# Point mutations in a minibinder against a fungal ubiquitin-like protease domain protein

The binder covers a patch of β-strands and adjoining loops on a ubiquitin-like protease family profile domain-containing protein from Arthrodermataceae. The strands present phenylalanine and histidine rings, while the loops supply acidic residues in one region and arginines in another.

Target sequence, which may be one domain of the full protein: MTSRDGEIPYPSAITSGDRTNNPSLELEPEMLYITLFRMPKDGNYHWALVIATTNRTGVVYHNTNDGEGFYISRFLHPHLLNSARFLVALKVSRLTAYERNFHEEFHRRIGEVPIEGHTCRTWLFDALFEVADQGLIDLQPNRAQLVQIENEALMYAERAAGNNSYITVAMSNAFKK

Starting sequence of the 63-residue minibinder: GKIGIGDLEDIKALSSEAIEKIKEIIKNAKSLKEAFEKSFEVLKEFVDEEERDAVLFDIFWYV

Modelled complex:
């Protein structure tokens, strides 16, 4: 990697720092979000599942790439909403039985979803279908509904990528009130 | 795809010393994986274990 490619500018005016006091940018703990993050190429996004642990913090579950291939990973982002990469967190589901070992069980279950032939996005939707089908979340395991959710997430991310004021936390039409 | 680099000064967990070390690594690295691995070694010295993955995620905008 050359320093020039690694320094491809993202707008410095899109900073992580000023979002902490925005009341419209809050997560709900113990809710499942589809979260999209910036990527270097316009129109491409990094897709992750996030289980919120506080109103600003979440455990990120994703199929990610270190330059030598995709792998499933989990990490805590203690400043999720302040990340310069953050575009949208779309609430899609409650967890059906949140217990002490839920994160380990969730990680184990999504880790059984094959990664071959997948990107971060296509893996995410297979993982979401699987955990819905297994009853870990209150979302129905329905492929047509997942396509609608994908389109919702893309709409929010495309707006936010074009204008920082549209960076948001939103609720999917699929979320059961 | 290409990698993007976040604004290192916006990452609260990074001291000025850590930022300079990571900038030098990025400048000199010959691959994404080399930059990633060498930067993670810097994070072991300067960033609490529980924040390292999030910091690395914010530095390297790839996939």
């Amino acid at each position: 990697m050359t320093s020039r490619d690694g320094e491809i500018p993202y707008p410095s005016a899109i900073t992580s720092g000023d979002r902490t006091n925005n009341p419209s940018l809050e997560l709900e703990p113990e809710m499942l979000y589809i979260t999209l993050f910036r990527m270097p190429k316009d129109g491409n996004y990094h897709w992750a599942l996030v289980i919120a642990t506080t109103n600003r913090t979440g455990v990120v579950y994703h199929n990610t790439n270190d330059g030598e291939g995709f792998y499933i990973s989990r990490f805590l982002h203690p400043h999720l909403l302040n990340s310069a990469r953050f575009l949208v967190a779309l609430k899609v589901s409650r967890l059906t039985a949140y217990e002490r070992n839920f994160h380990e069980e969730f990680h184990r279950r999504i880790g059984e979803v094959p990664i071959e032939g997948h990107t971060c996005r296509t893996w995410l939707f297979d993982a979401l279908f699987e955990v819905a089908d297994q009853g870990l979340i209150d979302l129905q395991p329905n492929r047509a509904q997942l396509v609608q959710i994908e389109n919702e997430a893309l709409m929010y991310a495309e707006r936010a990528a074009g204008n920082n004021s549209y960076i948001t936390v939103a609720m999917s039409n699929a979320f059961k009130k | 795809g290409k990698i993007g680099i976040g604004d290192l000064e916006d990452i609260k967990a990074l001291s000025s010393e850590a930022i300079e070390k990571i900038k030098e690594i990025i400048k000199n690295a010959k691959s994404l994986k080399e930059a990633f691995e060498k930067s993670f070694e810097v994070l072991k010295e300067f960033v609490d274990e529980e924040e390292r993955d999030a910091v690395l995620f914010d530095i390297f905008w790839y996939v």

In the starting design, helix 3 of the binder lies across the target's strands near F75 and H77, and helix 2 meets the target's acidic loop at D66 and E68. The binder's C-terminal loop reaches target R38, N65 and R85.

All structures and binding effects described here are computational predictions, with no experimental measurement behind them. Each trial makes one mutation in the template, meaning the best design so far, and is compared with it.

## Trial 1. D10E

The D10E variant is predicted to bind the target more tightly than the template. Binder D10 sits in a loop and only grazes target S16, and the longer glutamate brushes both T15 and S16. Elsewhere, binder V63 loses contact with target H46. The extra methylene gives the same charge more reach, but these faint contacts do not explain the gain. D10E is carried forward.

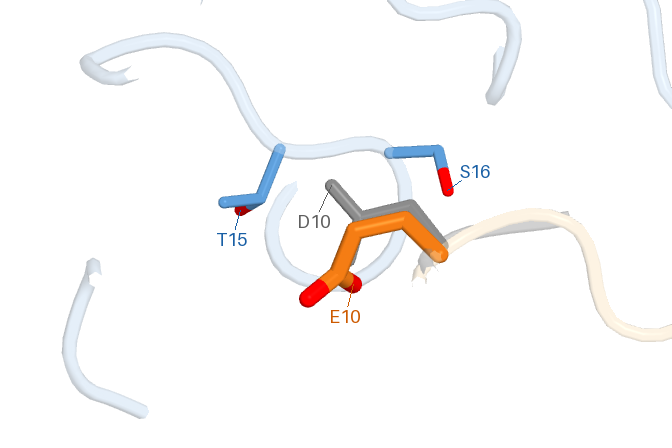
D10E, with the old side chain in gray, the new one in orange, and target T15 and S16 in blue. Dashes in these pictures mark polar contacts in a single prediction; the text counts only contacts that most of the models share.

## Trial 2. F57Q

Predicted affinity is severely compromised by F57Q. In the template, F57 projects from helix 3 against target F37, H46, H62, F75 and R85, and its backbone hydrogen-bonds to R85. The glutamine variant cannot be placed reliably on the target. A flexible polar amide is probably a poor substitute for a flat, nonpolar ring among these aromatic residues. The template keeps F57.

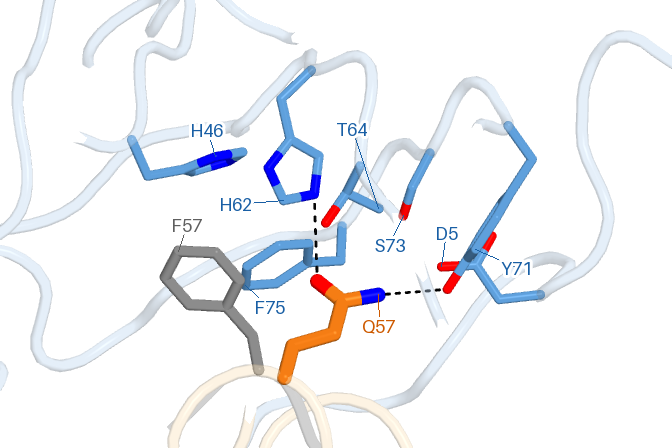
F57Q, shown with target residues including H46, H62, Y71 and F75.

## Trial 3. K33N

With K33N, the binder is expected to bind about as strongly as the template. K33, on helix 2, lies against target D66 and E68, forming a salt bridge and a backbone-to-backbone hydrogen bond with D66. Asparagine keeps only the E68 contact, while binder V63 gains one with target M39. The links to D66 therefore seem dispensable in this setting, or their loss is offset. The mutation is not adopted.

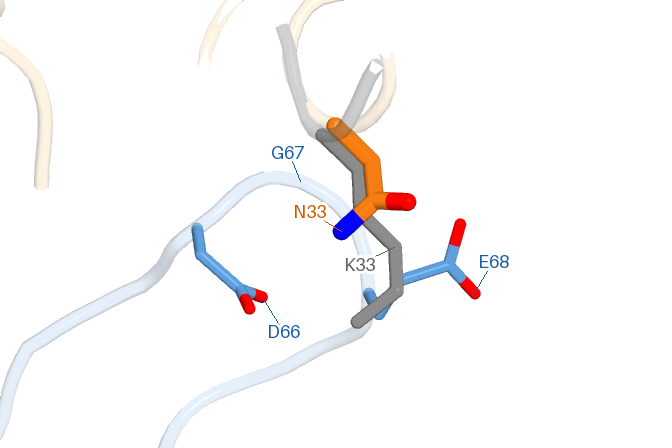
K33N beside target D66, G67 and E68.

## Trial 4. G6Y

For the G6Y variant, the computed strength of binding shrinks sharply. Binder G6 is a loop residue with no persistent target contact. Tyrosine reaches target R38 and R85 and hydrogen-bonds to the R38 backbone, but the binder shifts and its W61 loses contact with R38. The new ring may compete with W61, or the loop may need the flexibility of glycine. G6 is retained.

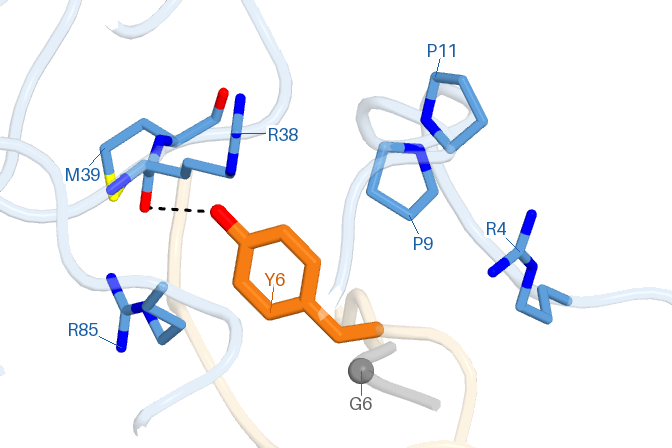
G6Y, with target residues including R38, M39 and R85.

## Trial 5. L32N

The modelled affinity of the L32N variant, set against the template, comes out about even. L32 on helix 2 rests against target D66 and G67, which asparagine only skims. Binder K33 meanwhile moves its salt bridge from target D66 to E68. Close contact from a hydrophobic side chain appears to add little beside this polar loop. The template is unchanged.

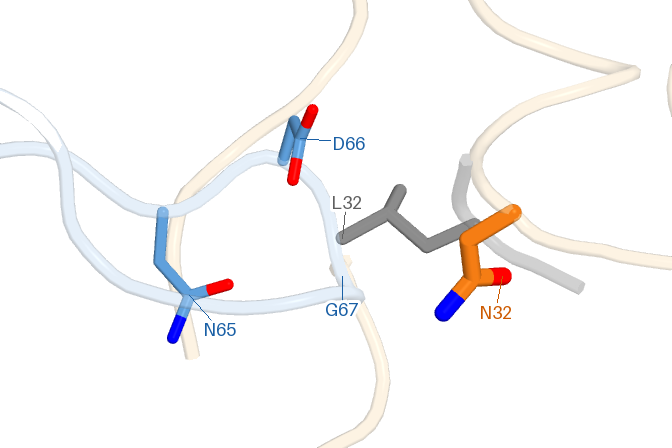
L32N next to target N65, D66 and G67.

## Trial 6. F57Y

Under F57Y, predicted binding to the target is far worse. Tyrosine preserves the ring that helix 3 sets among target F37, H46, H62 and F75, yet no dependable bound arrangement emerges. The added hydroxyl may lack room or a hydrogen-bonding partner. Together with F57Q, this suggests a site that tolerates polar groups poorly, even on an aromatic side chain. Phenylalanine stays.

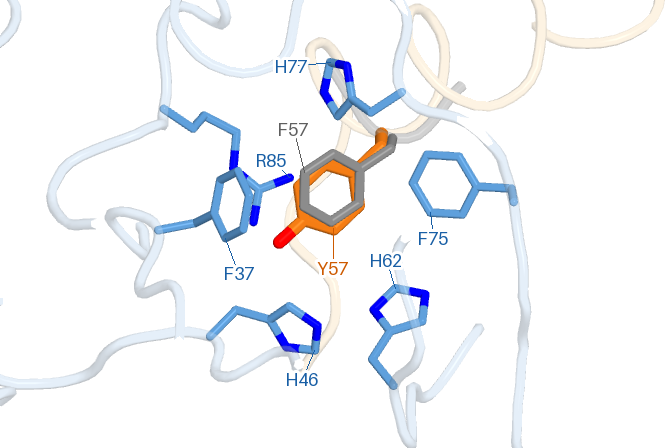
F57Y among target F37, H46, H62, F75, H77 and R85.

## Trial 7. A54R

The A54R variant is predicted to bind far less tightly than the template. Binder A54, about one turn before F57 on helix 3, places its methyl group against target F75 and H77. With arginine, the binder's position on the target becomes uncertain. The helix probably approaches the strand too closely here to accommodate a long, charged side chain. The mutation is discarded.

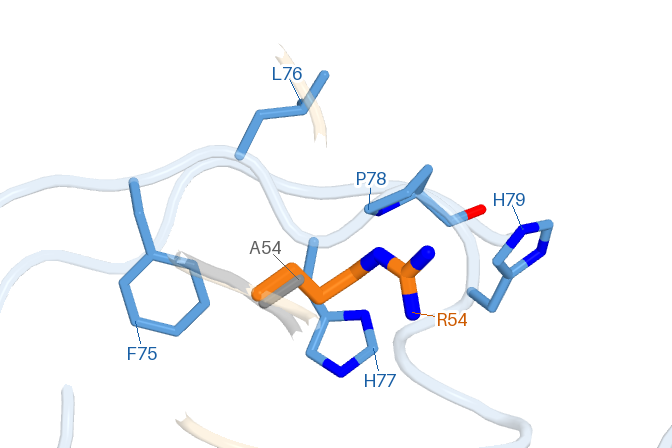
The A54R variant laid onto the template's pose, with target F75, L76, H77, P78 and H79.

## Trial 8. D53F

Computed affinity is compromised by D53F. Both the aspartate on helix 3 and its replacement contact target F75, but with phenylalanine the binder moves. Binder K33 gains a salt bridge with target E68, and binder Y62 meets target D66. Although a ring could in principle pair well with F75, its bulk may push the helix into a less favorable position. The template keeps D53.

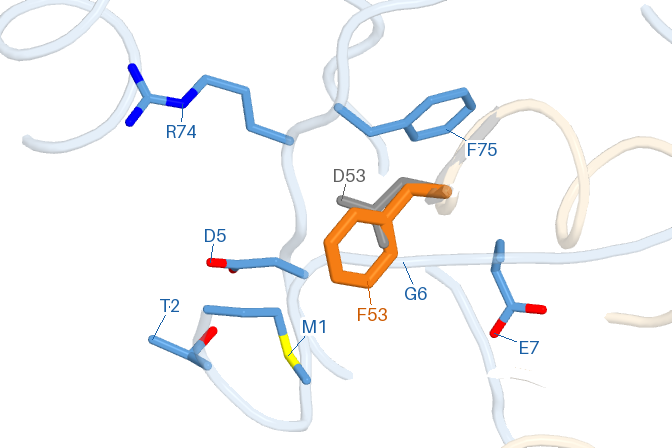
D53F, with target residues including D5, E7, R74 and F75.

## Trial 9. Y62N

With Y62N, the binder is expected to bind much more strongly than the template. Y62, in the binder's C-terminal loop, lies against target N65, whereas asparagine makes only glancing contact with M39, P40 and N65. The backbone of binder W61 gains a hydrogen bond to target R85, and binder K33 gains a salt bridge with target E68.

That salt bridge also appears in trials 5 and 8 without benefit. A likelier explanation is that replacing the bulky ring lets the loop settle against R85. Y62N joins D10E in the template.

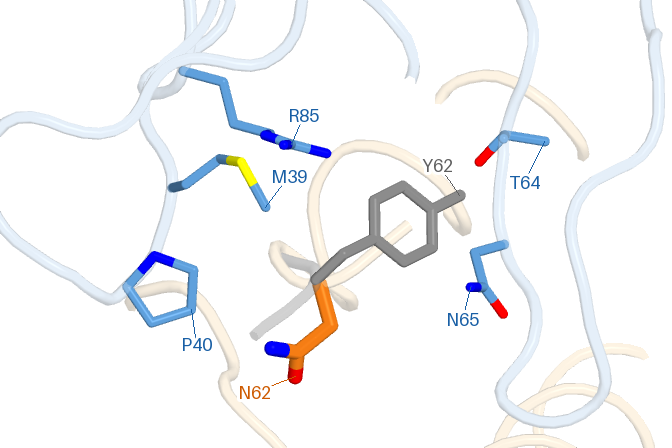
Y62N with target M39, P40, T64, N65 and R85.

## Trial 10. F60K

For the F60K variant, the predicted strength of binding falls steeply. F60, in the C-terminal loop, hydrogen-bonds through its backbone to target R85. Lysine bonds to target Y71 instead, and the binder shifts. Binder F57 loses both its packing and its hydrogen bond with R85, and binder W61 parts from target R38. The phenylalanine may therefore serve to hold the loop and its neighbors in position. F60 is retained.

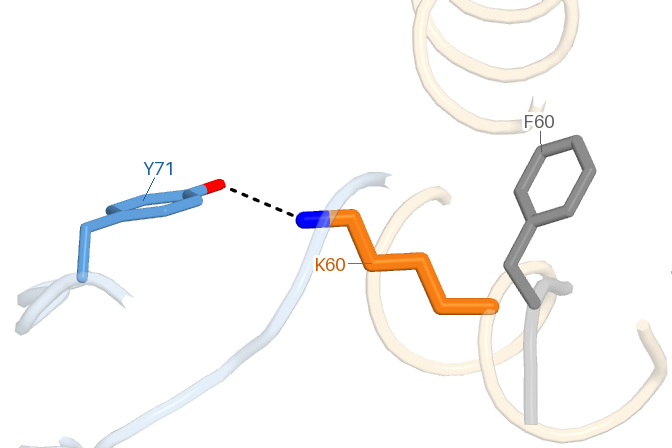
F60K and target Y71.

## Trial 11. F57Y

The modelled affinity of the F57Y variant, set against the template that now carries Y62N, comes out far behind. As in trial 6, phenylalanine contacts target F37, H46, H62, F75 and R85, while tyrosine yields no trustworthy placement. The change in the nearby binder loop does not appear to make the hydroxyl any easier to accommodate. The template stands.

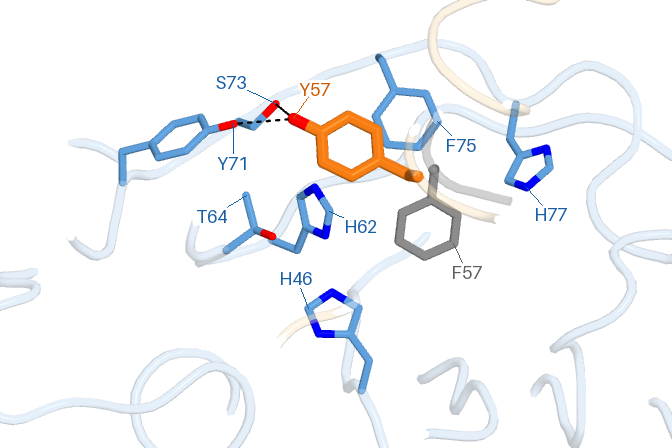
F57Y, with target residues including H46, H62, F75 and H77.

## Trial 12. L32R

Under L32R, computed binding is worse. Leucine on helix 2 contacts target D66 and G67, but arginine hardly reaches D66 despite its opposite charge. Binder K33 loses its backbone hydrogen bond with D66 and its packing against target E68, and binder F60 loses its bond to target R85.

New interactions form between binder N62 and target H46 and R85, and between the backbones of binder V63 and target N65, but apparently do not compensate. The long side chain may unsettle helix 2 against the acidic loop. L32 stays.

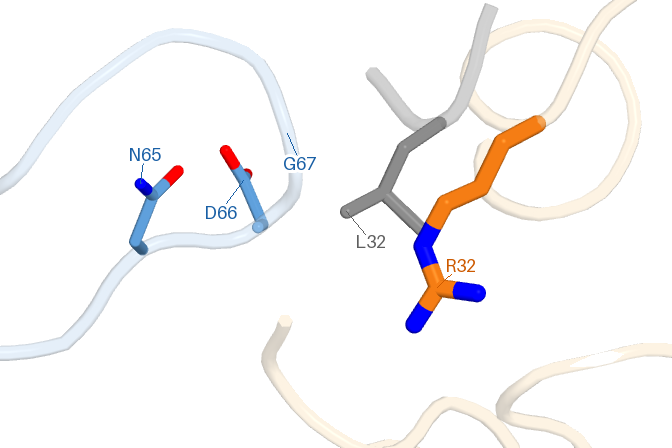
L32R beside target N65, D66 and G67.

## Trial 13. E51Y

The E51Y variant is predicted to bind less tightly than the template. E51, on helix 3, rests against target P78. Tyrosine keeps that contact and adds target I8, but the binder changes position. As with D53F, exchanging an acidic residue on this helix for a large ring may cost more in overall fit than it offers locally. The mutation is not carried forward.

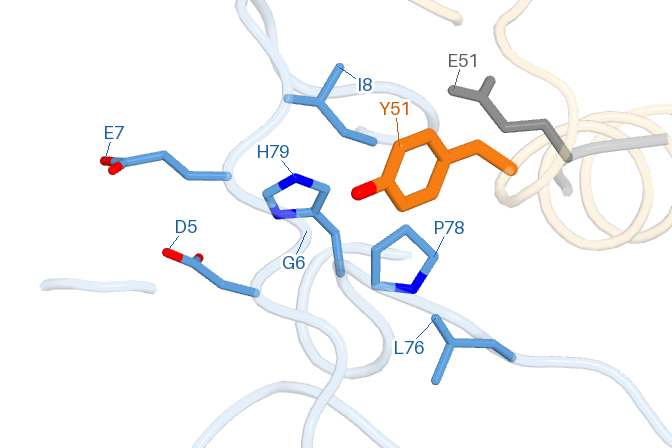
E51Y, with target residues including I8, L76, P78 and H79.

## Trial 14. L32F

Modelled affinity is reduced by L32F. The ring on helix 2 keeps leucine's contact with target D66 but not with G67, and binder K33 again loses its backbone hydrogen bond with D66. Since K33N gives up that bond with little effect, its loss is unlikely to be the whole explanation. Size may matter at position 32: arginine and phenylalanine both fare worse, while the compact asparagine is tolerated, albeit in an earlier template. Leucine is kept.

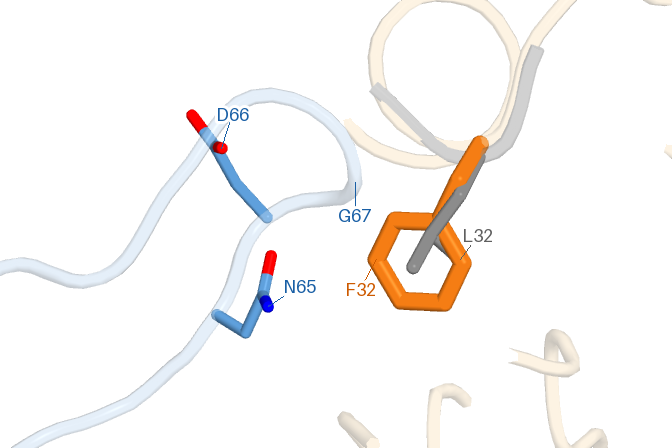
L32F with target N65, D66 and G67.

## Trial 15. W61L

With W61L, the binder is expected to bind much more weakly than the template. W61, in the C-terminal loop, spans target R38, M39, P40, A84 and R85, and its backbone hydrogen-bonds to R85. Leucine contacts target F37, H46 and R85 instead, and the binder shifts.

Binder residues 57, 60 and 61 all lose their backbone bonds to R85, and F57 no longer lies against it. F57 gains contact with target H77, and binder N62 bonds to R85, without rescuing the design. The broad indole probably bridges the target's loops in a way that leucine cannot. W61 is retained.

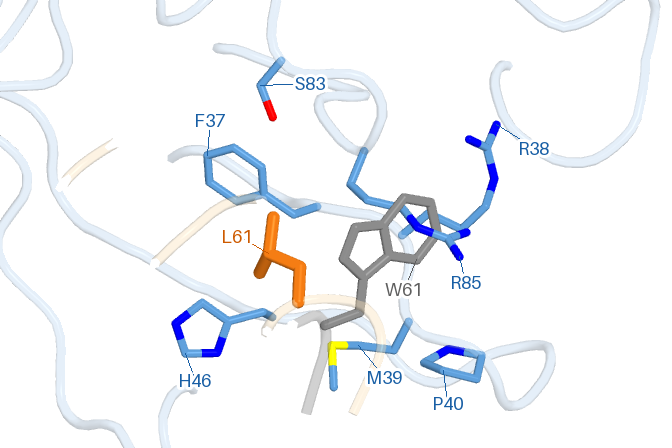
W61L, with target residues including F37, R38, H46 and R85.

## Trial 16. F36Y

For the F36Y variant, the predicted strength of binding persists at about the template's level. F36 sits on helix 2 and makes only marginal contact with target Y71, as does the tyrosine. The hydroxyl finds no new partner and seems to carry little cost at this peripheral site, in contrast to the same substitution at binder position 57. The template is unchanged.

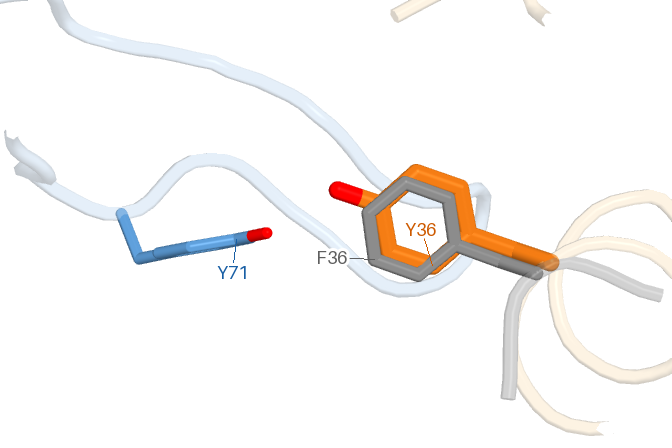
F36Y and target Y71.

## Trial 17. W61I

The computed affinity of the W61I variant, set against the template, comes out far behind. Isoleucine in the C-terminal loop contacts target F37, M39, H46 and R85, giving up tryptophan's reach to R38, P40 and A84. The backbone bonds from binder residues 57, 60 and 61 to R85 disappear again, as does the packing of F57 against it. With both aliphatic replacements behaving alike, hydrophobicity alone seems insufficient here. Tryptophan stays.

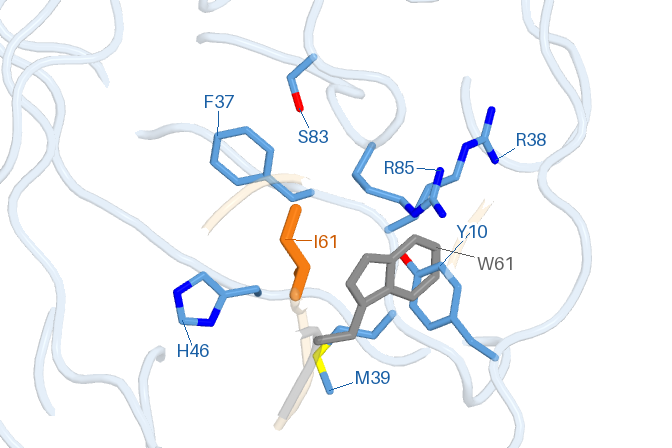
W61I, with target residues including F37, M39, H46 and R85.

## Trial 18. F36M

Under F36M, predicted binding to the target is better. Where phenylalanine on helix 2 only brushes target Y71, methionine lies against target D66, alongside binder L32 and K33. A flexible, unbranched side chain can plausibly fit against the acidic loop in a way that the rigid rings of phenylalanine and tyrosine do not. F36M is carried forward.

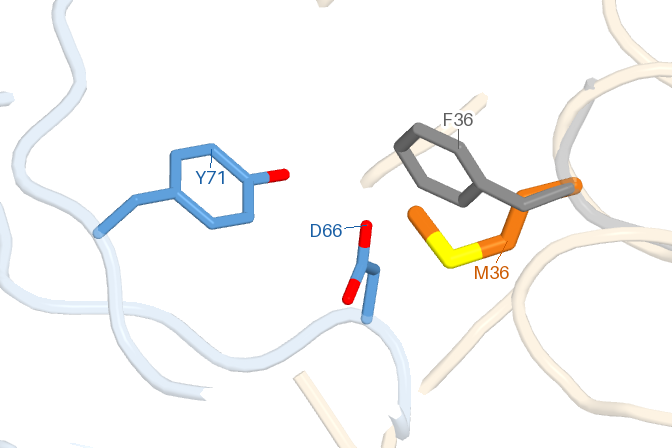
F36M with target D66 and Y71.

## Final design and preferences of the target

The best design overall combines D10E, F36M and Y62N, and is predicted to bind far more strongly than the starting design. Its interface is modelled with confidence.

Final sequence: GKIGIGDLEEIKALSSEAIEKIKEIIKNAKSLKEAMEKSFEVLKEFVDEEERDAVLFDIFWNV

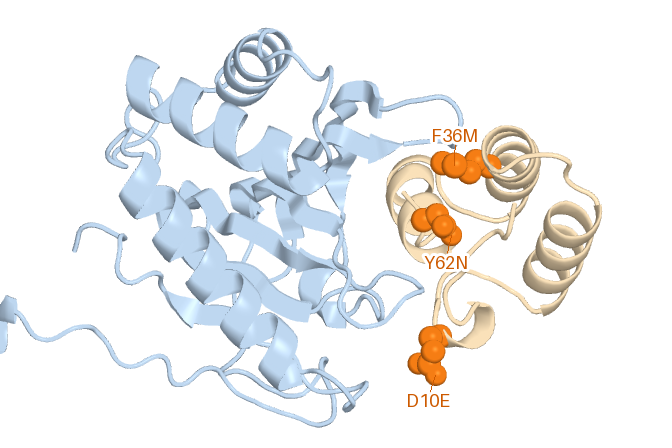
The final complex, with the target in pale blue, the binder in pale orange, and the side chains changed by D10E, F36M and Y62N as orange spheres.

The predictions favor an interface carried by helix 3 and the C-terminal loop. The binder does best with phenylalanine at position 57 among the target's aromatic rings, a small alanine at 54 against target F75 and H77, and a broad tryptophan at 61. Phenylalanine at 60 and a compact, polar asparagine at 62 appear to help the loop engage target R85, which in the final design hydrogen-bonds to the backbones of binder F57, F60, W61 and V63. Binder D58 hydrogen-bonds to target H77 and S83, though no trial tests its contribution.

Around this core, the predictions favor flexible methionine at binder position 36, glutamate over aspartate at 10, and a side chain no bulkier than leucine at 32, while 33 accepts lysine or asparagine. They disfavor polar groups at 57, long basic residues at 54 or 60, branched aliphatic residues at 61, and large rings at 6, 51 or 53, where new contacts come with a displaced binder and weaker predicted binding.